# Changing the interface of a minibinder for an iron transport protein

The starting design was a helical minibinder of 89 residues, modelled against an iron complex transport system ATP-binding protein from the Terrabacteria group. None of these binders was made or tested, so structures and outcomes alike are predictions.

Target sequence: MRPEVLRANGLAVGYRVRRRASTVLSEVDLGLHAGELVCLLGVNGTGKSTLMRTLAGMQPPLAGSVDLTGVPLAGLSRVERARRLAVVLTTRIQVGNLRGIDLVELGRAPYTGWSGTLGAADKVIVREALALAGAESLAERMLDELSDGERQRLMVARALAQQPDVLLLDEPTAFLDAPRRAELTAMLRGLGRATRLAVLLSTHDVELALRNADVVWLVLPGGSVVAGAPEDLVLDGVLERAFGGRDHTFDPLAGGFQVRAQTHGTARVTGAGDELTEVWTRRALQRCGYRIDDTAAVAEVEVGWHRTADGHRWKVSTPGGNSEHDSLAGVVDTVRRTPPRSATDGR

Starting binder: MTDKELKEALKKMLSTNRGRMEFFDAASMYIANGSDEYILDILADDFVEEFEEFAKFLGLSKPNKKQKKKLKKAFKKLSKEFKKEELKR

The binder sat mainly on its second and third helices. Its M29 lay against target R53, M58 and L89, while its M13, T16, R18, F54 and F57 gathered around target W114. Binder D25 and D46 formed salt bridges with target R158 and R78, respectively. Each mutant was built on, and compared with, the best design so far, called the reference.

## M29F + I42F

Modeling suggested that the binder gained affinity with M29F + I42F. F29 kept methionine's contacts with target R53, M58 and L89. In helix 3, F42 rested on target M58, Q59 and P60, which isoleucine had only grazed. The larger ring may have covered that loop better, though either change could have contributed. This mutant became the reference.

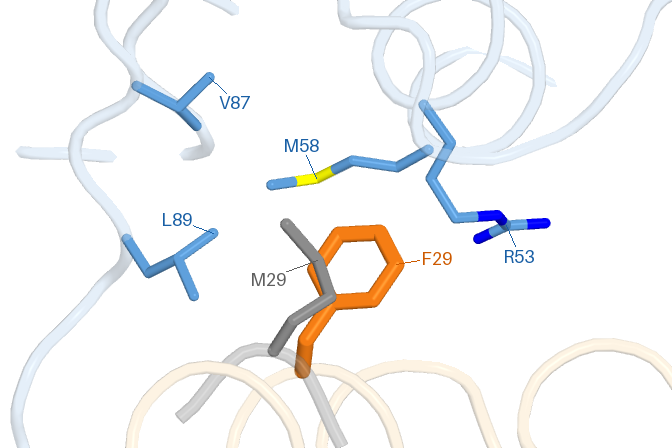
M29F beside target R53, M58, V87 and L89, with the old side chain gray, the new one orange and target residues blue. Here and below, any dashes link polar atoms that lie close in one sampled model; the text counts only contacts that most of the models share.

## F42M + E86W

The F42M + E86W mutant was predicted to engage the target less strongly than the reference. In helix 4, W86 reached target I93, where glutamate had only brushed Q94. But M42 kept just a faint contact with target M58, and the binder shifted. A flexible chain may have been a poor substitute for the flat ring.

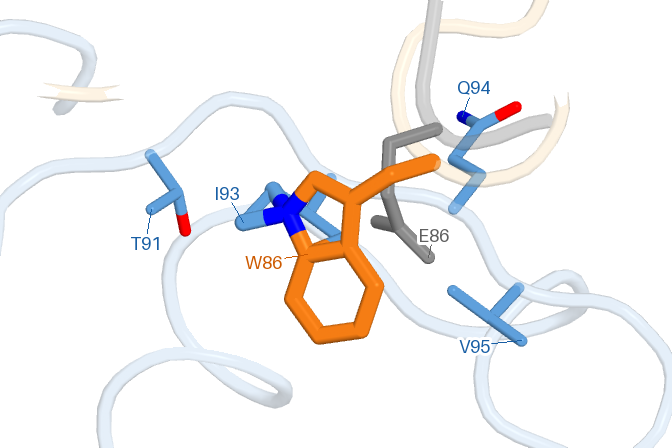
E86W near target T91, I93, Q94 and V95, with the old binder laid onto the new pose.

## R18L + S28H + F29W

R18L + S28H + F29W was likely detrimental to binding, according to the prediction. In helix 2, L18 stayed against target A109 and W114 but lost arginine's hydrogen bond to the G113 backbone. H28 made only glancing contacts, and W29 added target A56 and V87. The missing hydrogen bond was one possible cost.

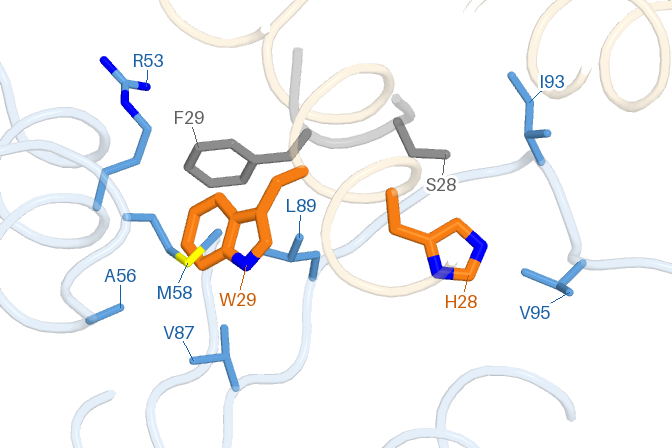
F29W and S28H with target R53, A56, M58, V87, L89, I93 and V95.

## F29Q + D36W + E53Y

The model said F29Q + D36W + E53Y weakened the interface. Q29 kept the ring's neighbors but offered a polar amide to the target's hydrophobic M58 and L89. Loop residue W36 newly reached target Y15 and V17, and Y53 leaned on W114, while binder I39 lost target R53. These contacts singled out no cause.

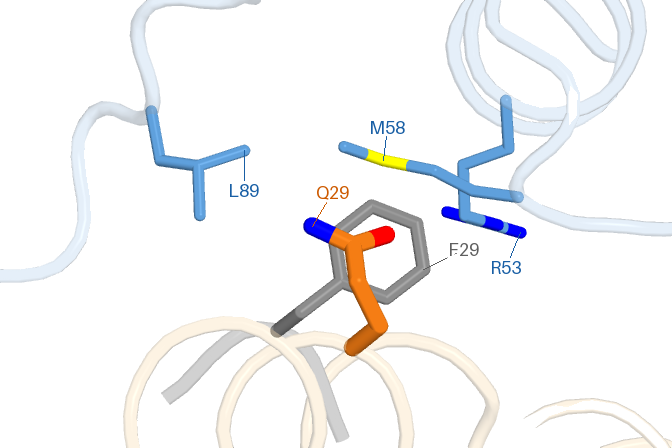
F29Q among target R53, M58 and L89.

## F42Q + E86Y

Modeling suggested that the binder lost affinity with F42Q + E86Y. Q42 gave up the ring's hold on target M58, Q59 and P60, and the binder moved. Y86 lay along target T91, R92 and I93, apparently without making up the loss.

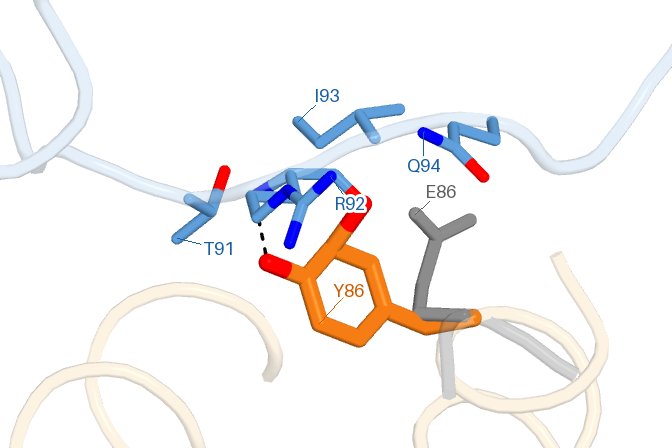
E86Y near target T91, R92, I93 and Q94, with the old binder laid onto the new pose.

## Y38K + F42D

The Y38K + F42D mutant was expected to bind less strongly than the reference. Y38 had covered target Y15 and Q59, one helical turn from F42. Neither charged replacement held a steady contact, and the pose changed, consistent with this patch preferring broad rings.

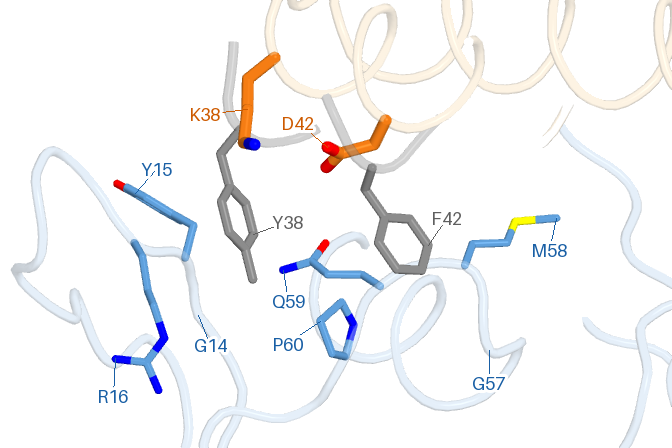
Y38K and F42D with target Y15, R16, M58, Q59 and P60.

## D46K + E49T

D46K + E49T was predicted to be highly detrimental to binding. D46 had formed a salt bridge with target R78, which E49 also brushed. The mutant could not be placed reliably, but removing both acids and putting lysine near arginine plausibly turned attraction into repulsion.

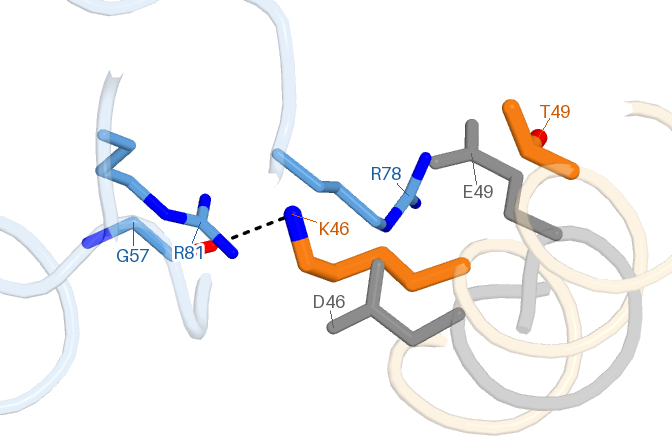
D46K and E49T with target G57, R78 and R81.

## N17T + E86N

The model said N17T + E86N left the interface about as strong as before. T17 met target L98 and L106 just as asparagine had, and N86 traded a light touch on target Q94 for contact with I93. Neither change was kept.

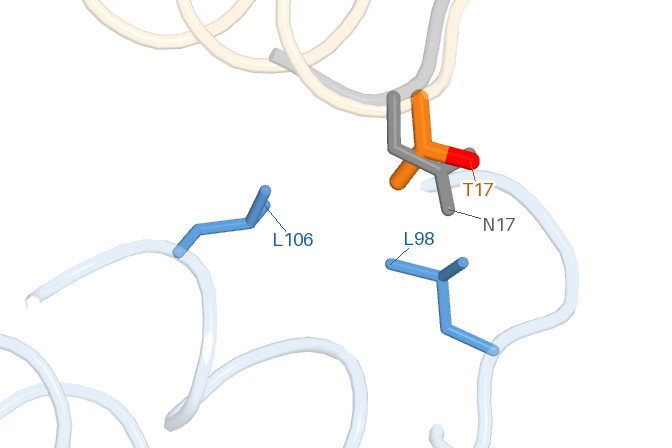
N17T beside target L98 and L106.

## T16M + R18F + I39Y

Modeling suggested a large loss of affinity with T16M + R18F + I39Y, and gave no dependable pose. T16 had skimmed target W114, and I39 had rested on target R53. Phenylalanine could not supply arginine's side-chain hydrogen bonding near target G113, and tyrosine may have been too bulky at 39, but both explanations were conjecture.

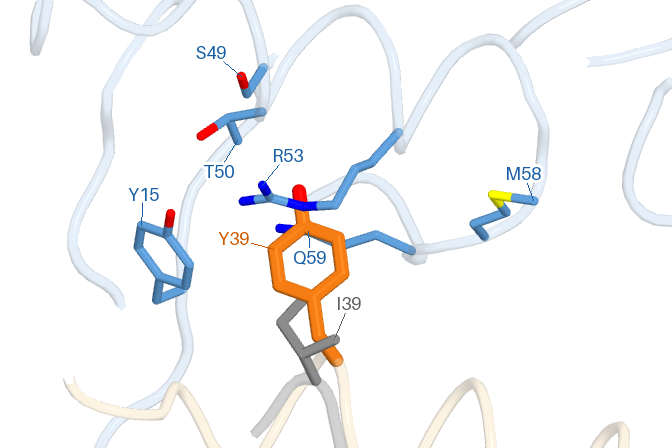
I39Y laid onto the earlier pose, near target Y15, R53, M58 and Q59.

## F42D + E53K + F57K

The F42D + E53K + F57K mutant was predicted to bind far less strongly than the reference, with its placement uncertain. It removed the rings that had covered target M58 to P60 (binder F42) and target W114 and S115 (binder F57). It also reversed a charge near target R78. Any of these could have hurt.

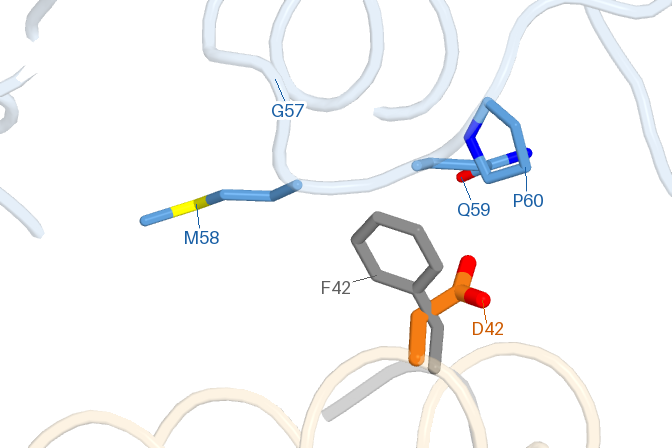
F42D laid onto the earlier pose, near target G57, M58, Q59 and P60.

## F29N + I39M + F82Y

F29N + I39M + F82Y was likely neutral for binding, by the model's estimate. N29 kept target M58 and L89 but lost R53, which M39 contacted as isoleucine had. Y82 brushed target R92 and Q94, where phenylalanine had made no steady contact. A ring at 29 thus seemed dispensable in this combination. The reference stayed.

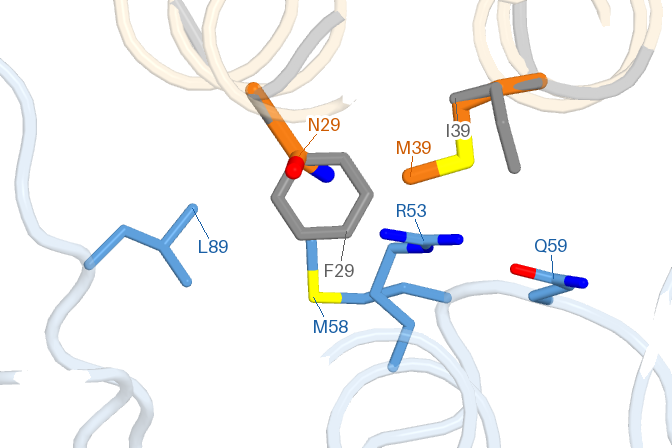
F29N and I39M with target R53, M58, Q59 and L89.

## R18W + D36L + F42L

The model said R18W + D36L + F42L greatly weakened the interface, and offered no trustworthy pose. D36 had lacked a steady partner, so suspicion fell on losing R18's hydrogen bond to target G113 and F42's ring against target M58, Q59 and P60.

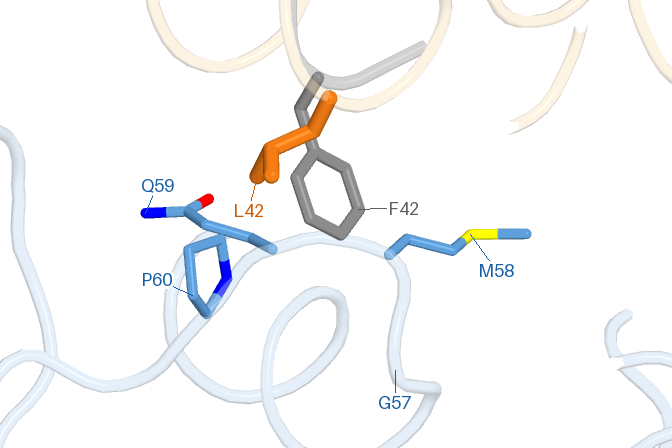
F42L laid onto the earlier pose, near target G57, M58, Q59 and P60.

## D36N + I39V + E53D

Modeling suggested that the binder gained affinity with D36N + I39V + E53D. N36 still had no steady partner, V39 stayed on target R53, and D53 grazed target W114 but no longer R78. The contacts did not explain the gain. These conservative changes were all carried into the new reference.

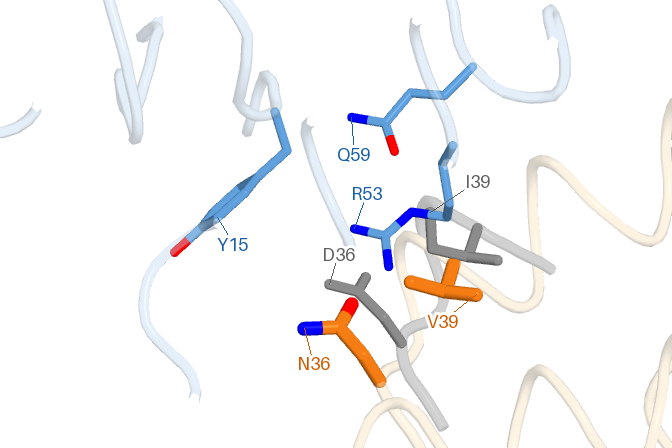
I39V and D36N with target Y15, R53 and Q59.

## F24W + D46L

The F24W + D46L mutant was predicted to engage the target more strongly than the reference, and replaced it. In helix 2, W24 lay on target I93, whereas phenylalanine had met V95. D46 had by now only a faint contact with target R78, and leucine settled against target M58 instead. Hydrophobic packing at either site may have outweighed what remained of the charge pair.

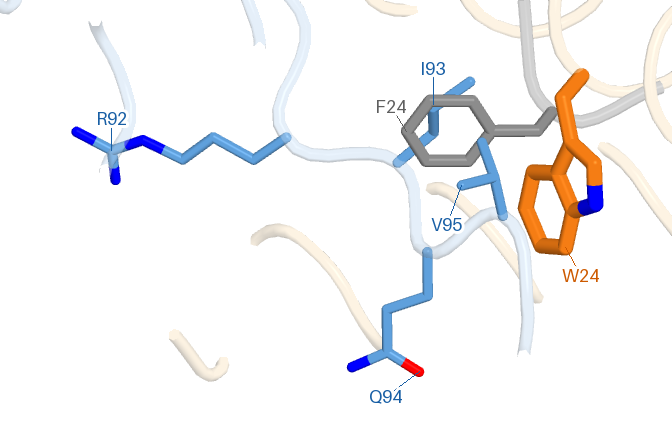
F24W beside target R92, I93, Q94 and V95.

## N33S + L43V + F82Y

N33S + L43V + F82Y was computed to be beneficial for binding. S33 lost asparagine's hydrogen bond to target S49, and V43 drew back from target M58. Y82, however, lay against target Q94 and hydrogen-bonded to the R92 backbone. Its hydroxyl may have helped, although F82Y had also appeared in a neutral mutant, where that bond was absent. This became the reference.

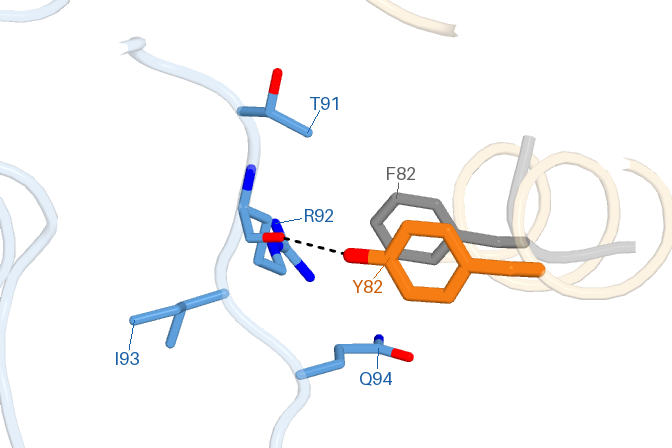
F82Y beside target T91, R92, I93 and Q94.

## F29W + S33R

The model said F29W + S33R left binding about unchanged. W29 added target A56 to phenylalanine's contacts, while R33 lost serine's light touch on target R53. Binder W24 moved its hydrogen bond from the backbone of target R92 to that of Q94. Gains and losses may have cancelled, and neither change was kept.

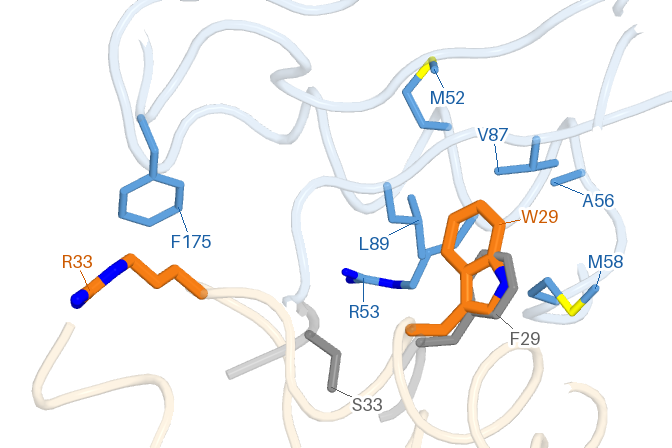
F29W and S33R with target R53, A56, M58, V87 and L89.

## The final design

The best design carried F24W + M29F + N33S + D36N + I39V + I42F + L43V + D46L + E53D + F82Y, and was predicted to bind far better than the start, in a confidently modelled pose.

Final binder: MTDKELKEALKKMLSTNRGRMEFWDAASFYIASGSNEYVLDFVADLFVEEFEDFAKFLGLSKPNKKQKKKLKKAFKKLSKEYKKEELKR

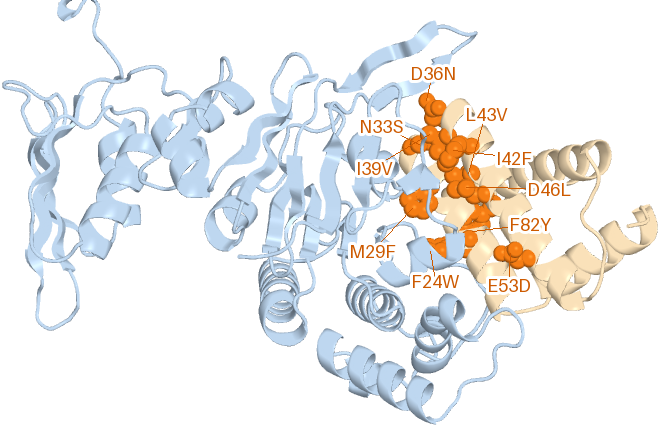
The final complex, with the target pale blue, the binder pale orange and side chains that differ from the start as orange spheres.

## What this target wants

The predictions favored hydrophobic cover around target M58, supplied by binder F29, F42 and L46, with Y38 alongside. Every mutant that replaced F42 fared worse, though always with other changes present. Position 29 was more tolerant.

On the target loop from T91 to V95, the favored design used aromatics that also hydrogen-bond, W24 and Y82. Around target W114 it kept binder M13, R18, F54 and F57, and it faced the target's arginines with acids: D25 for R158, and E50 and D53 for R78.

The predictions argued against combinations that replaced binder R18, swapped interface rings for charges or put lysine near target R78. Added bulk at binder position 86 made new contacts, but never came with a predicted gain.